Researcher: The target is a C-type lectin domain-containing protein from Percomorphaceae: AFCVYLFYLLKTCPDGWKRFESTCYLVSVETASWERGWQDCTSRGADLVIVDRAEEQTFLTIILEQDTWIGLTDRDQEGSWKWSDGTPLTLATGQPDNGGGHPQIGEEDCATSSPYRGTGKNWNDLPCDASKPWICEKNAN

The starting minibinder is: MPFSREAFMAWLKENRPGAYAFVQALAGDVEPEAFRAAFNAFLREEGLDPADLPEAWEEVYALPPEEKERLYQIIAREARREYRRAQ

Folding the sequences together gives this model.
Amino acid sequence: AFCVYLFYLLKTCPDGWKRFESTCYLVSVETASWERGWQDCTSRGADLVIVDRAEEQTFLTIILEQDTWIGLTDRDQEGSWKWSDGTPLTLATGQPDNGGGHPQIGEEDCATSSPYRGTGKNWNDLPCDASKPWICEKNAN
Amino acid sequence: MPFSREAFMAWLKENRPGAYAFVQALAGDVEPEAFRAAFNAFLREEGLDPADLPEAWEEVYALPPEEKERLYQIIAREARREYRRAQ
């Protein structure tokens, strides 16, 4: 058996969280601003989702029911999109993209991930004060 | 705080030396005994006893490069979350 599978079998997620590989995800019941979502994830010992693999994006697209805040924003510096861990947005090999494009340059915006729609872009940018559900992630334990 | 790869790697070496050793072993061509040692150190940090999984290191060692890369990225992402929480 592969160590990866044994590793996953021994780790768990809290009740109500969904699991993909070694990560637990929680989609909020309520909607609010990006900042409120960020605070909520932080209060749970989690972070707004950082999407750095295509497999993770596919999983999100499957489990989400509506456009949902992820941990990507240009609030700190307009036009300079960064993930919640401070990592800048890149289109390097292996990192998912917004279906071939970047979020638009402009006001202080935040990003949502879209549910499955058959075709189209995975992410959308919105004013950070729009009201959307959010998704948190943390390590399985 | 802005992410620094240098600071993260230094933190990982200091705070998660098994994970540090194992991700290095996944990325390189190391001898089987060095790989086994790194894998076992990682297991202990994860709360697992290597004696309960005596052949697991060998299965991981034999993984195709793309599967080792996948495992590397899972571990690195987990560790970066721990690093971020520790700041």

Modeller: All structures and binding changes here are computed by a model, not measured.

Researcher: The first trial makes A56M and E59D in binder helix 4. Ala56 grazes target Cys3, and Glu59 grazes target Ala1 and Phe2. Predict the consequence for engagement.

Modeller: Probably no change. Both new side chains rest against target Cys3, apparently to little benefit. The starting design remains the parent, which only an improvement replaces.

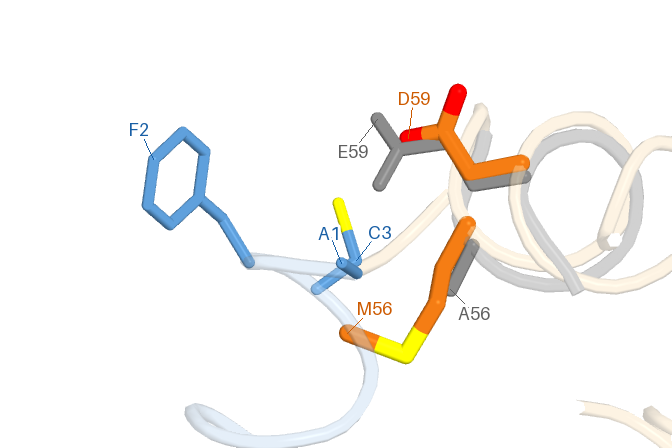
A56M and E59D near target Ala1, Phe2 and Cys3, with old side chains gray, new ones orange and target residues blue. Each close-up shows one of several predicted models, with close polar atoms joined by dashes; the description keeps to bonds found in a majority of the models.

Researcher: Binder Leu53 brushes target Leu6, while Arg77, in binder helix 5, forms salt bridges with target Asp52 and Glu56. Is L53V with R77P harmful or helpful?

Modeller: Harmful, the prediction suggests, and no reliable bound arrangement emerges. Proline removes the charge and may distort the helix, though neither substitution is tested alone.

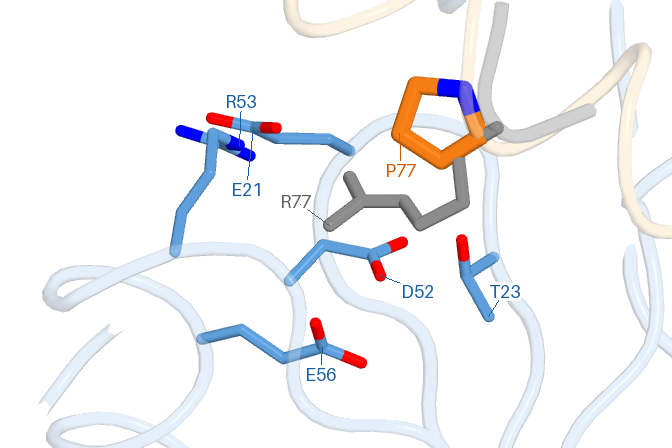
R77P near target Asp52, Arg53 and Glu56.

Researcher: Binder Arg77 also lies near the like-charged target Arg53. State how R77K alters the interaction.

Modeller: The predicted interaction is enhanced, making this the parent. Lys77 keeps both salt bridges, adds one to target Glu137 and hydrogen-bonds to the target's Ile50 backbone. Its compact charged tip seems to fit this acidic site while avoiding Arg53.

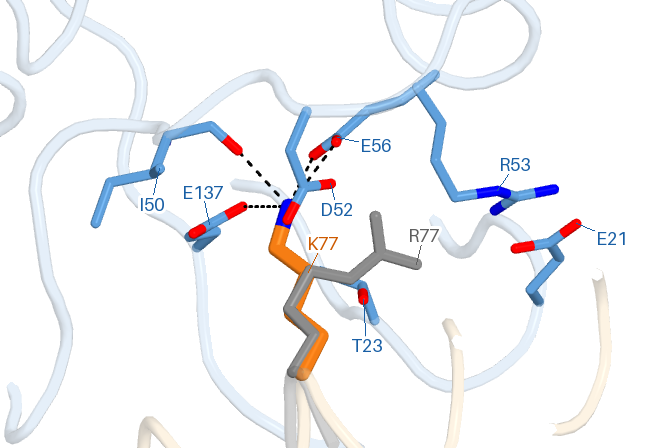
R77K among target Ile50, Asp52, Arg53, Glu56 and Glu137.

Researcher: Binder Glu59 skims target Phe2, and binder Gln73 leans on target Arg53. Is E59L with Q73Y an upgrade?

Modeller: No, a predicted downgrade. Tyr73 still meets Arg53, and Leu59 hardly reaches the target. Losses elsewhere may matter: binder Leu48 leaves target Leu10, and binder Glu78 leaves target Ser22.

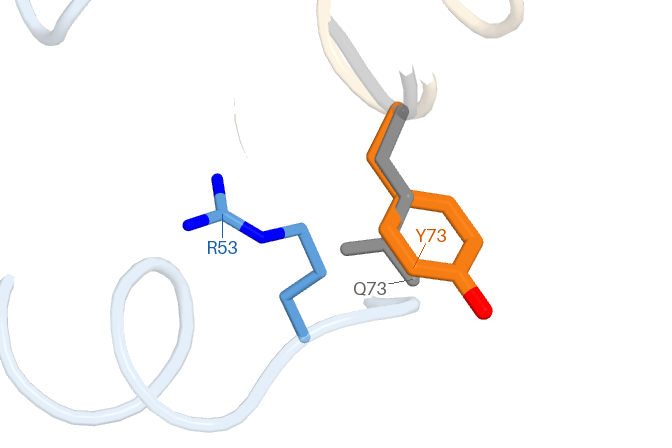
Q73Y beside target Arg53.

Researcher: Binder Arg80, in helix 5, pairs with target Asp85. Does R80H weaken binding?

Modeller: Yes, it is predicted to. Histidine, shorter and mostly neutral, only grazes Asp85, so the lost salt bridge is a plausible cause. Binder Glu78 also loses target Ser22.

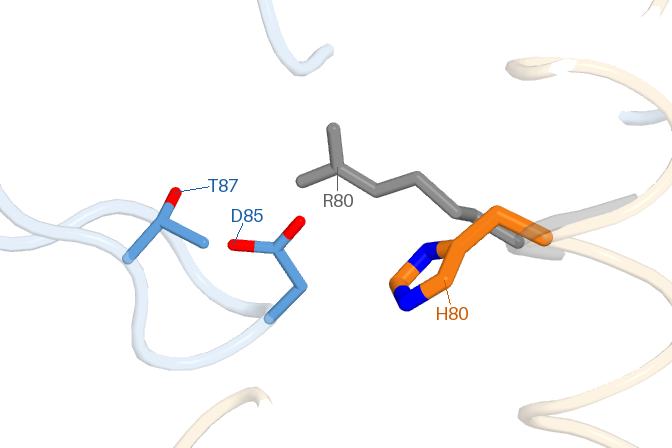
R80H near target Asp85 and Thr87.

Researcher: Binder Ala56 now lacks a steady contact, while binder Ile74 sits against target Glu21. Does the A56L, I74F variant hold on more tightly?

Modeller: Seemingly not; its predicted grip loosens greatly, with no dependable placement. Phenylalanine may be too bulky there, but A56L could contribute.

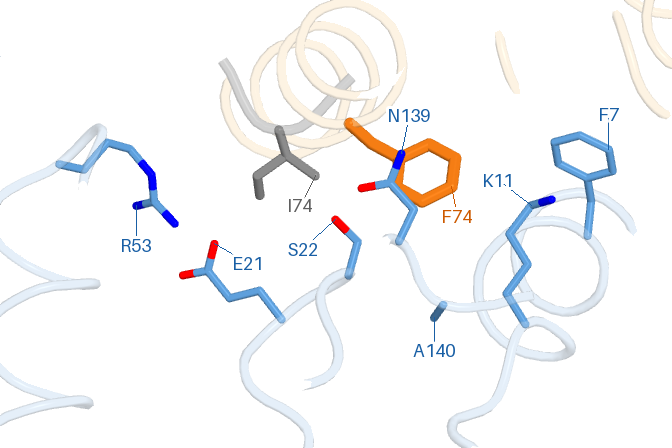
I74F near target Phe7, Glu21 and Ser22.

Researcher: Leu48, in a binder loop, touches target Leu10. Predict the consequence of L48V.

Modeller: Probably no change in engagement, so the parent stays. Valine keeps that contact, suggesting a smaller hydrophobic group suffices, and binder Arg80 gains a hydrogen bond to target Thr87.

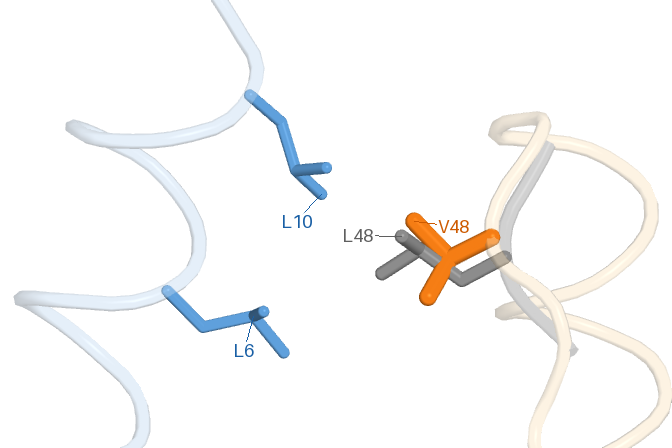
L48V beside target Leu6 and Leu10.

Researcher: Binder Arg81, in helix 5, hydrogen-bonds to target Thr23 and Asn139 and pairs with target Glu137. Is R81Y harmful or helpful?

Modeller: Helpful, by prediction, and it is carried forward. Tyr81 lies against target Lys138 and Asn139 and hydrogen-bonds to the target's Gly45 backbone. The ring and its hydroxyl apparently more than repay the lost salt bridge.

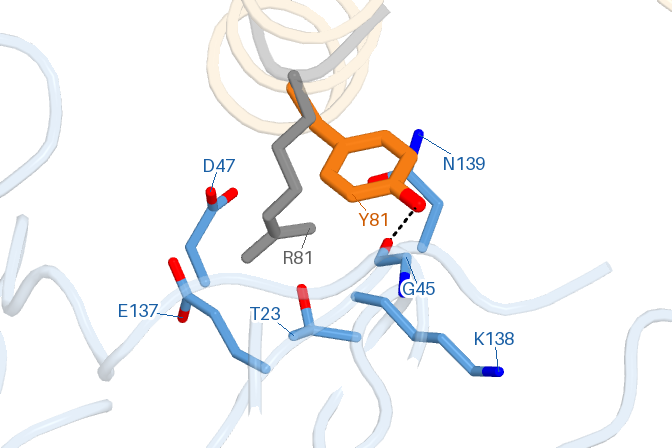
R81Y among target Gly45, Glu137, Lys138 and Asn139.

Researcher: Binder Glu78 pairs with target Lys11 and hydrogen-bonds to target Tyr8 and, through its own backbone, Asn139. How does E78F alter the interaction?

Modeller: The modelled interaction is greatly diminished, and the binder's position becomes uncertain. A large nonpolar ring probably fits poorly among these polar partners.

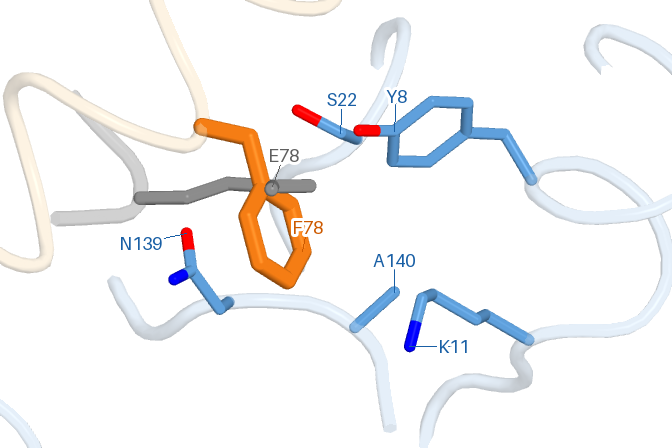
E78F near target Tyr8, Lys11 and Asn139.

Researcher: Binder Pro32, in helix 3, has no steady target contact; Leu71, in helix 5, rests on target Val4. Is P32E with L71Q an upgrade?

Modeller: Yes, a predicted upgrade, and the new parent. Glu32 finds no lasting partner, Gln71 brushes target Val4 and Tyr8, and binder Arg85 gains a hydrogen bond to the target's Gly45 backbone. These small shifts don't clearly explain the gain.

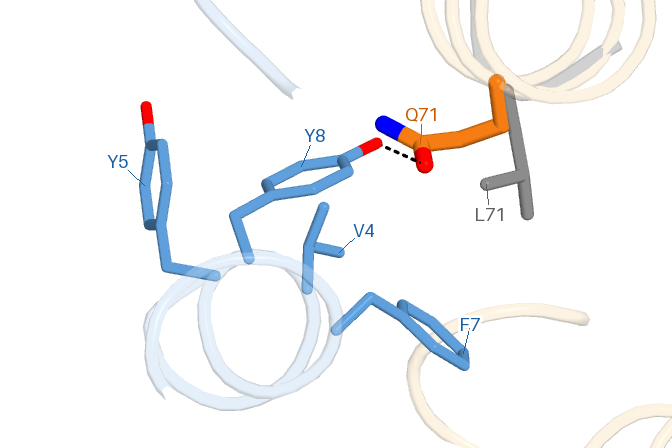
L71Q near target Val4 and Tyr8.

Researcher: Binder Glu46, in helix 3, forms a salt bridge with target Lys11. Does E46R weaken binding?

Modeller: Yes, predicted binding falls sharply. Arg46 hydrogen-bonds to the target's Phe7 backbone but puts positive charge beside Lys11, probably turning attraction into repulsion.

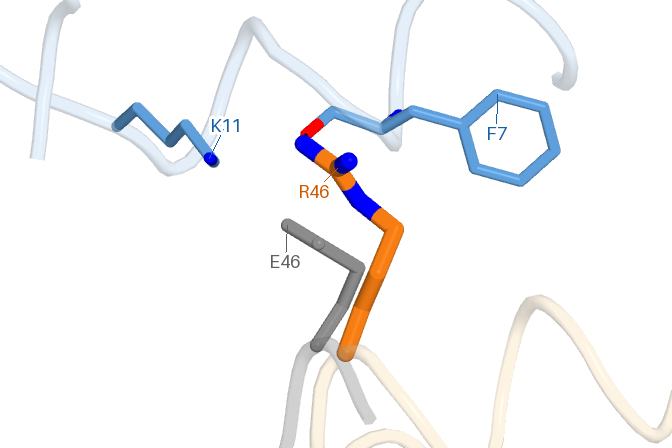
E46R beside target Phe7 and Lys11.

Researcher: Binder Ile74 now nestles against target Tyr8 and Glu21, and binder Glu82 skims target Asn139. Does the I74L, E82D variant hold on more tightly?

Modeller: Seemingly not; its computed grip loosens greatly, leaving no trustworthy complex. Both substitutions are conservative, so exact shape may matter, but their effects can't be separated.

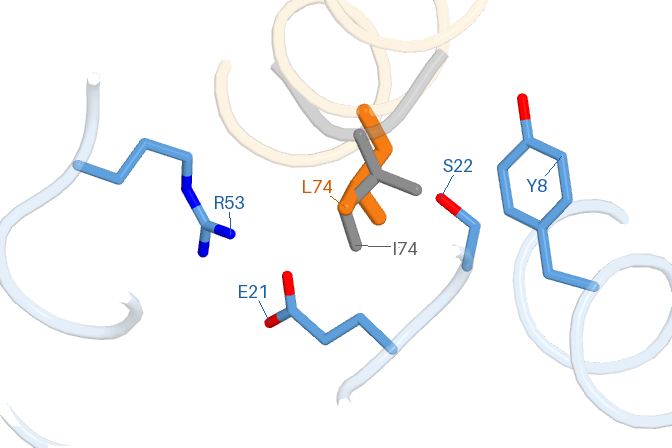
I74L near target Tyr8 and Glu21.

Researcher: Binder loop residue Ala51 has no steady partner, while binder Tyr81 meets target Gly45, Lys138 and Asn139. Predict the consequence of A51D with Y81R.

Modeller: Probably much weaker engagement. Arg81 regains its earlier contacts, and Asp51 forms no steady ones. This fits a preference for tyrosine at 81, although A51D may share the blame.

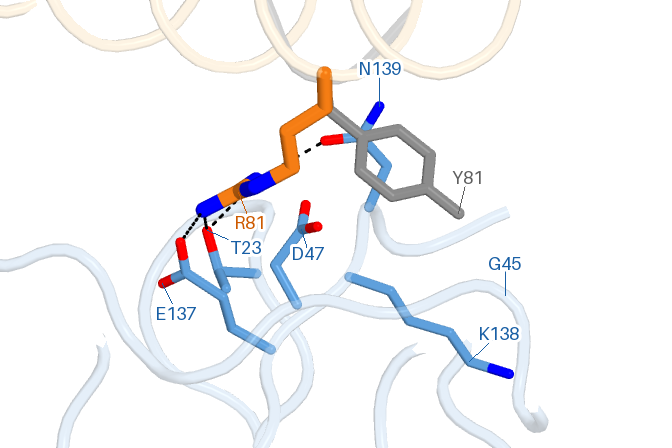
Y81R among target Thr23, Gly45, Glu137 and Asn139.

Researcher: Binder Val23, in helix 2, lacks steady target contact. Arg85, late in helix 5, bonds to the target's Gly45 backbone and pairs with its Asp47. Is V23L with R85H harmful or helpful?

Modeller: Helpful in the model, so both enter the parent. His85 settles against target Gly45 and Ala46 and hydrogen-bonds to Asp47. Its ring may suit that loop, though Leu23, still without a target partner, could help indirectly.

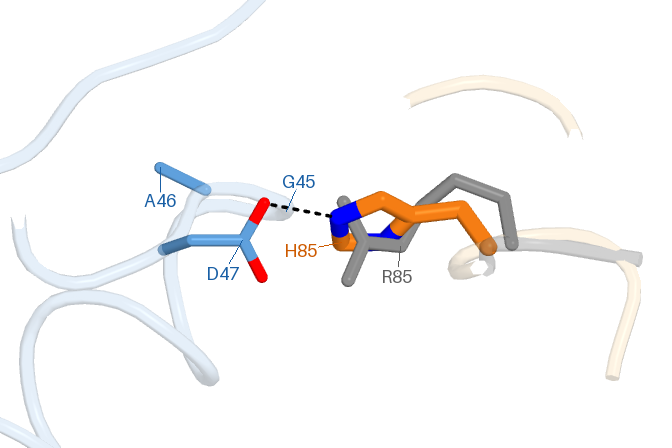
R85H beside target Gly45, Ala46 and Asp47.

Researcher: Binder Glu82 only grazes target Asn139. State how E82F alters the interaction.

Modeller: The predicted interaction is greatly diminished. Phe82 makes similarly faint contact, and binder Glu78 loses its hydrogen bond to target Ser22. That hardly explains so large a drop.

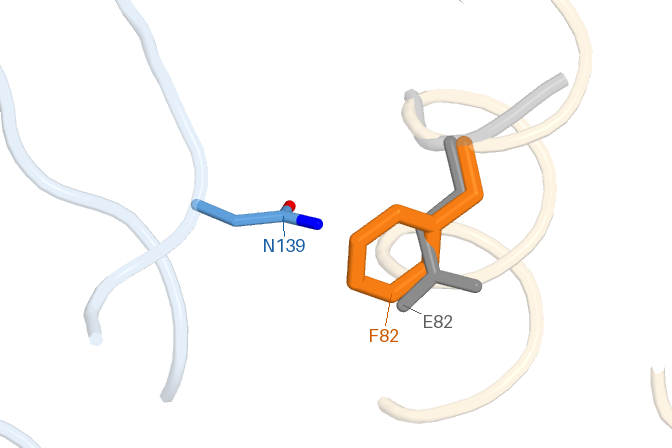
E82F beside target Asn139.

Researcher: Binder Phe42, in helix 3, lies against target Phe7, and binder Ile74 against target Tyr8 and Glu21. Is F42I with I74R an upgrade?

Modeller: No, a large predicted downgrade, without a reliable bound structure. Losing an aromatic contact, crowding a charge into the interface, or both could be responsible.

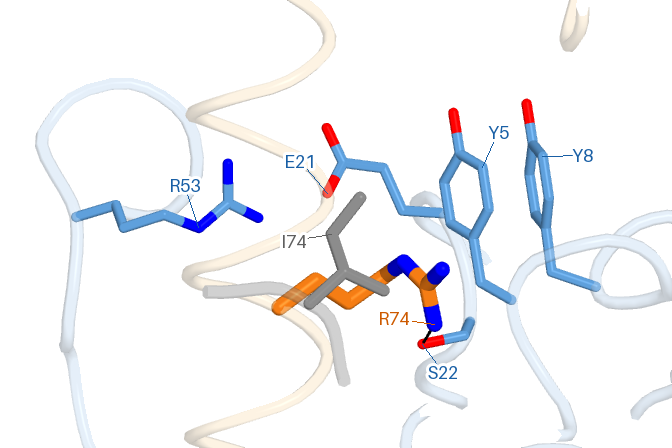
I74R near target Tyr8, Glu21 and Arg53.

Researcher: Binder Glu78 engages target Lys11, Ser22 and Asn139, while binder His85 touches target Gly45, Ala46 and Asp47. Does E78S with H85R weaken binding?

Modeller: No, predicted binding looks unaffected, and the parent stays. Ser78 gives up Lys11 but adds a hydrogen bond to Asn139, while Arg85 restores its salt bridge to Asp47. Gains and losses may balance.

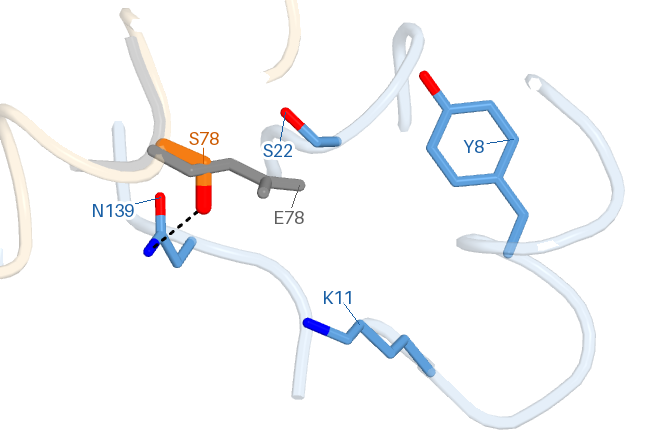
E78S near target Lys11, Ser22 and Asn139.

Researcher: Binder Glu78 therefore keeps those partners, and its neighbour Ala79 has no steady one. Does the E78Q, A79G variant hold on more tightly?

Modeller: Seemingly not; its modelled grip stays similar, so neither substitution is kept. Gly79 adds no contact. Gln78 still touches target Ser22 and Asn139 without the Lys11 salt bridge, suggesting that charge is dispensable here.

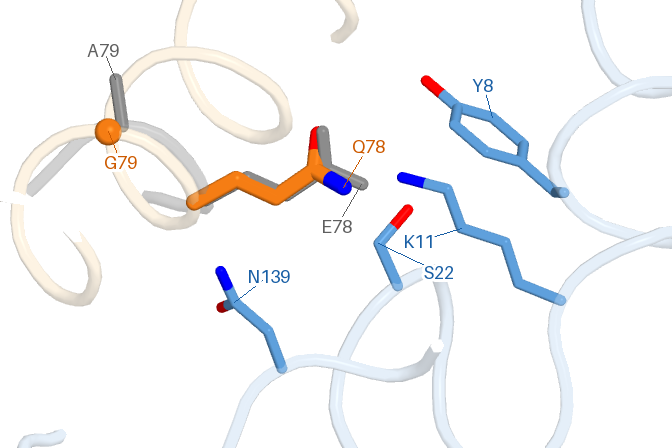
E78Q and A79G near target Lys11, Ser22 and Asn139.

Researcher: Which design is best overall?

Modeller: The one carrying V23L, P32E, L71Q, R77K, R81Y and R85H. It is predicted to bind far better than the start, with a confidently modelled interface: MPFSREAFMAWLKENRPGAYAFLQALAGDVEEEAFRAAFNAFLREEGLDPADLPEAWEEVYALPPEEKERQYQIIAKEARYEYRHAQ

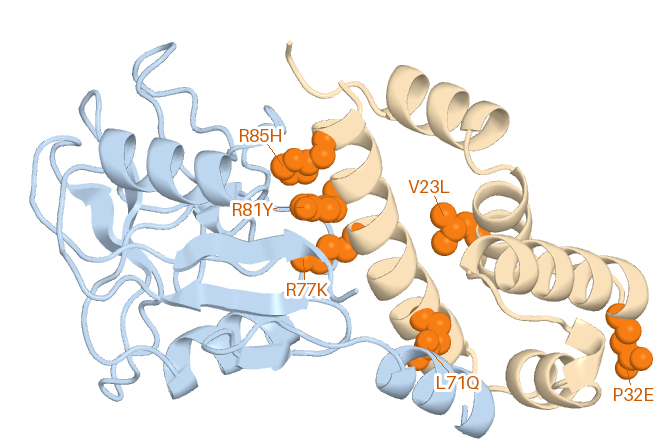
The final complex, with the target pale blue, the binder pale orange and side chains differing from the start as orange spheres.

Researcher: What does this target want from a binder?

Modeller: The predictions favor an interface carried mainly by binder helix 5. The clearest preferences are lysine at 77, facing target Asp52, Glu56 and Glu137, and tyrosine at 81, against target Lys138 and Asn139. Binder Arg80 and Arg84 complement target aspartates. Binder Gln71, hydrogen-bonded to target Tyr8 in the final model, and His85 belong to favorable pairs of substitutions, so their individual value is uncertain.

Outside that helix, the predictions favor an acid at binder position 46 opposite target Lys11, and place binder Phe42, Leu43 and Leu48 around target Phe7. Binder Ile74 looks worth keeping, since every variant replacing it fares far worse, though each carries another substitution. Binder position 78 appears to accept polar glutamate, glutamine or serine. The predictions argue against phenylalanine at 78 or 82, arginine at 46, histidine at 80 and, probably, proline within helix 5.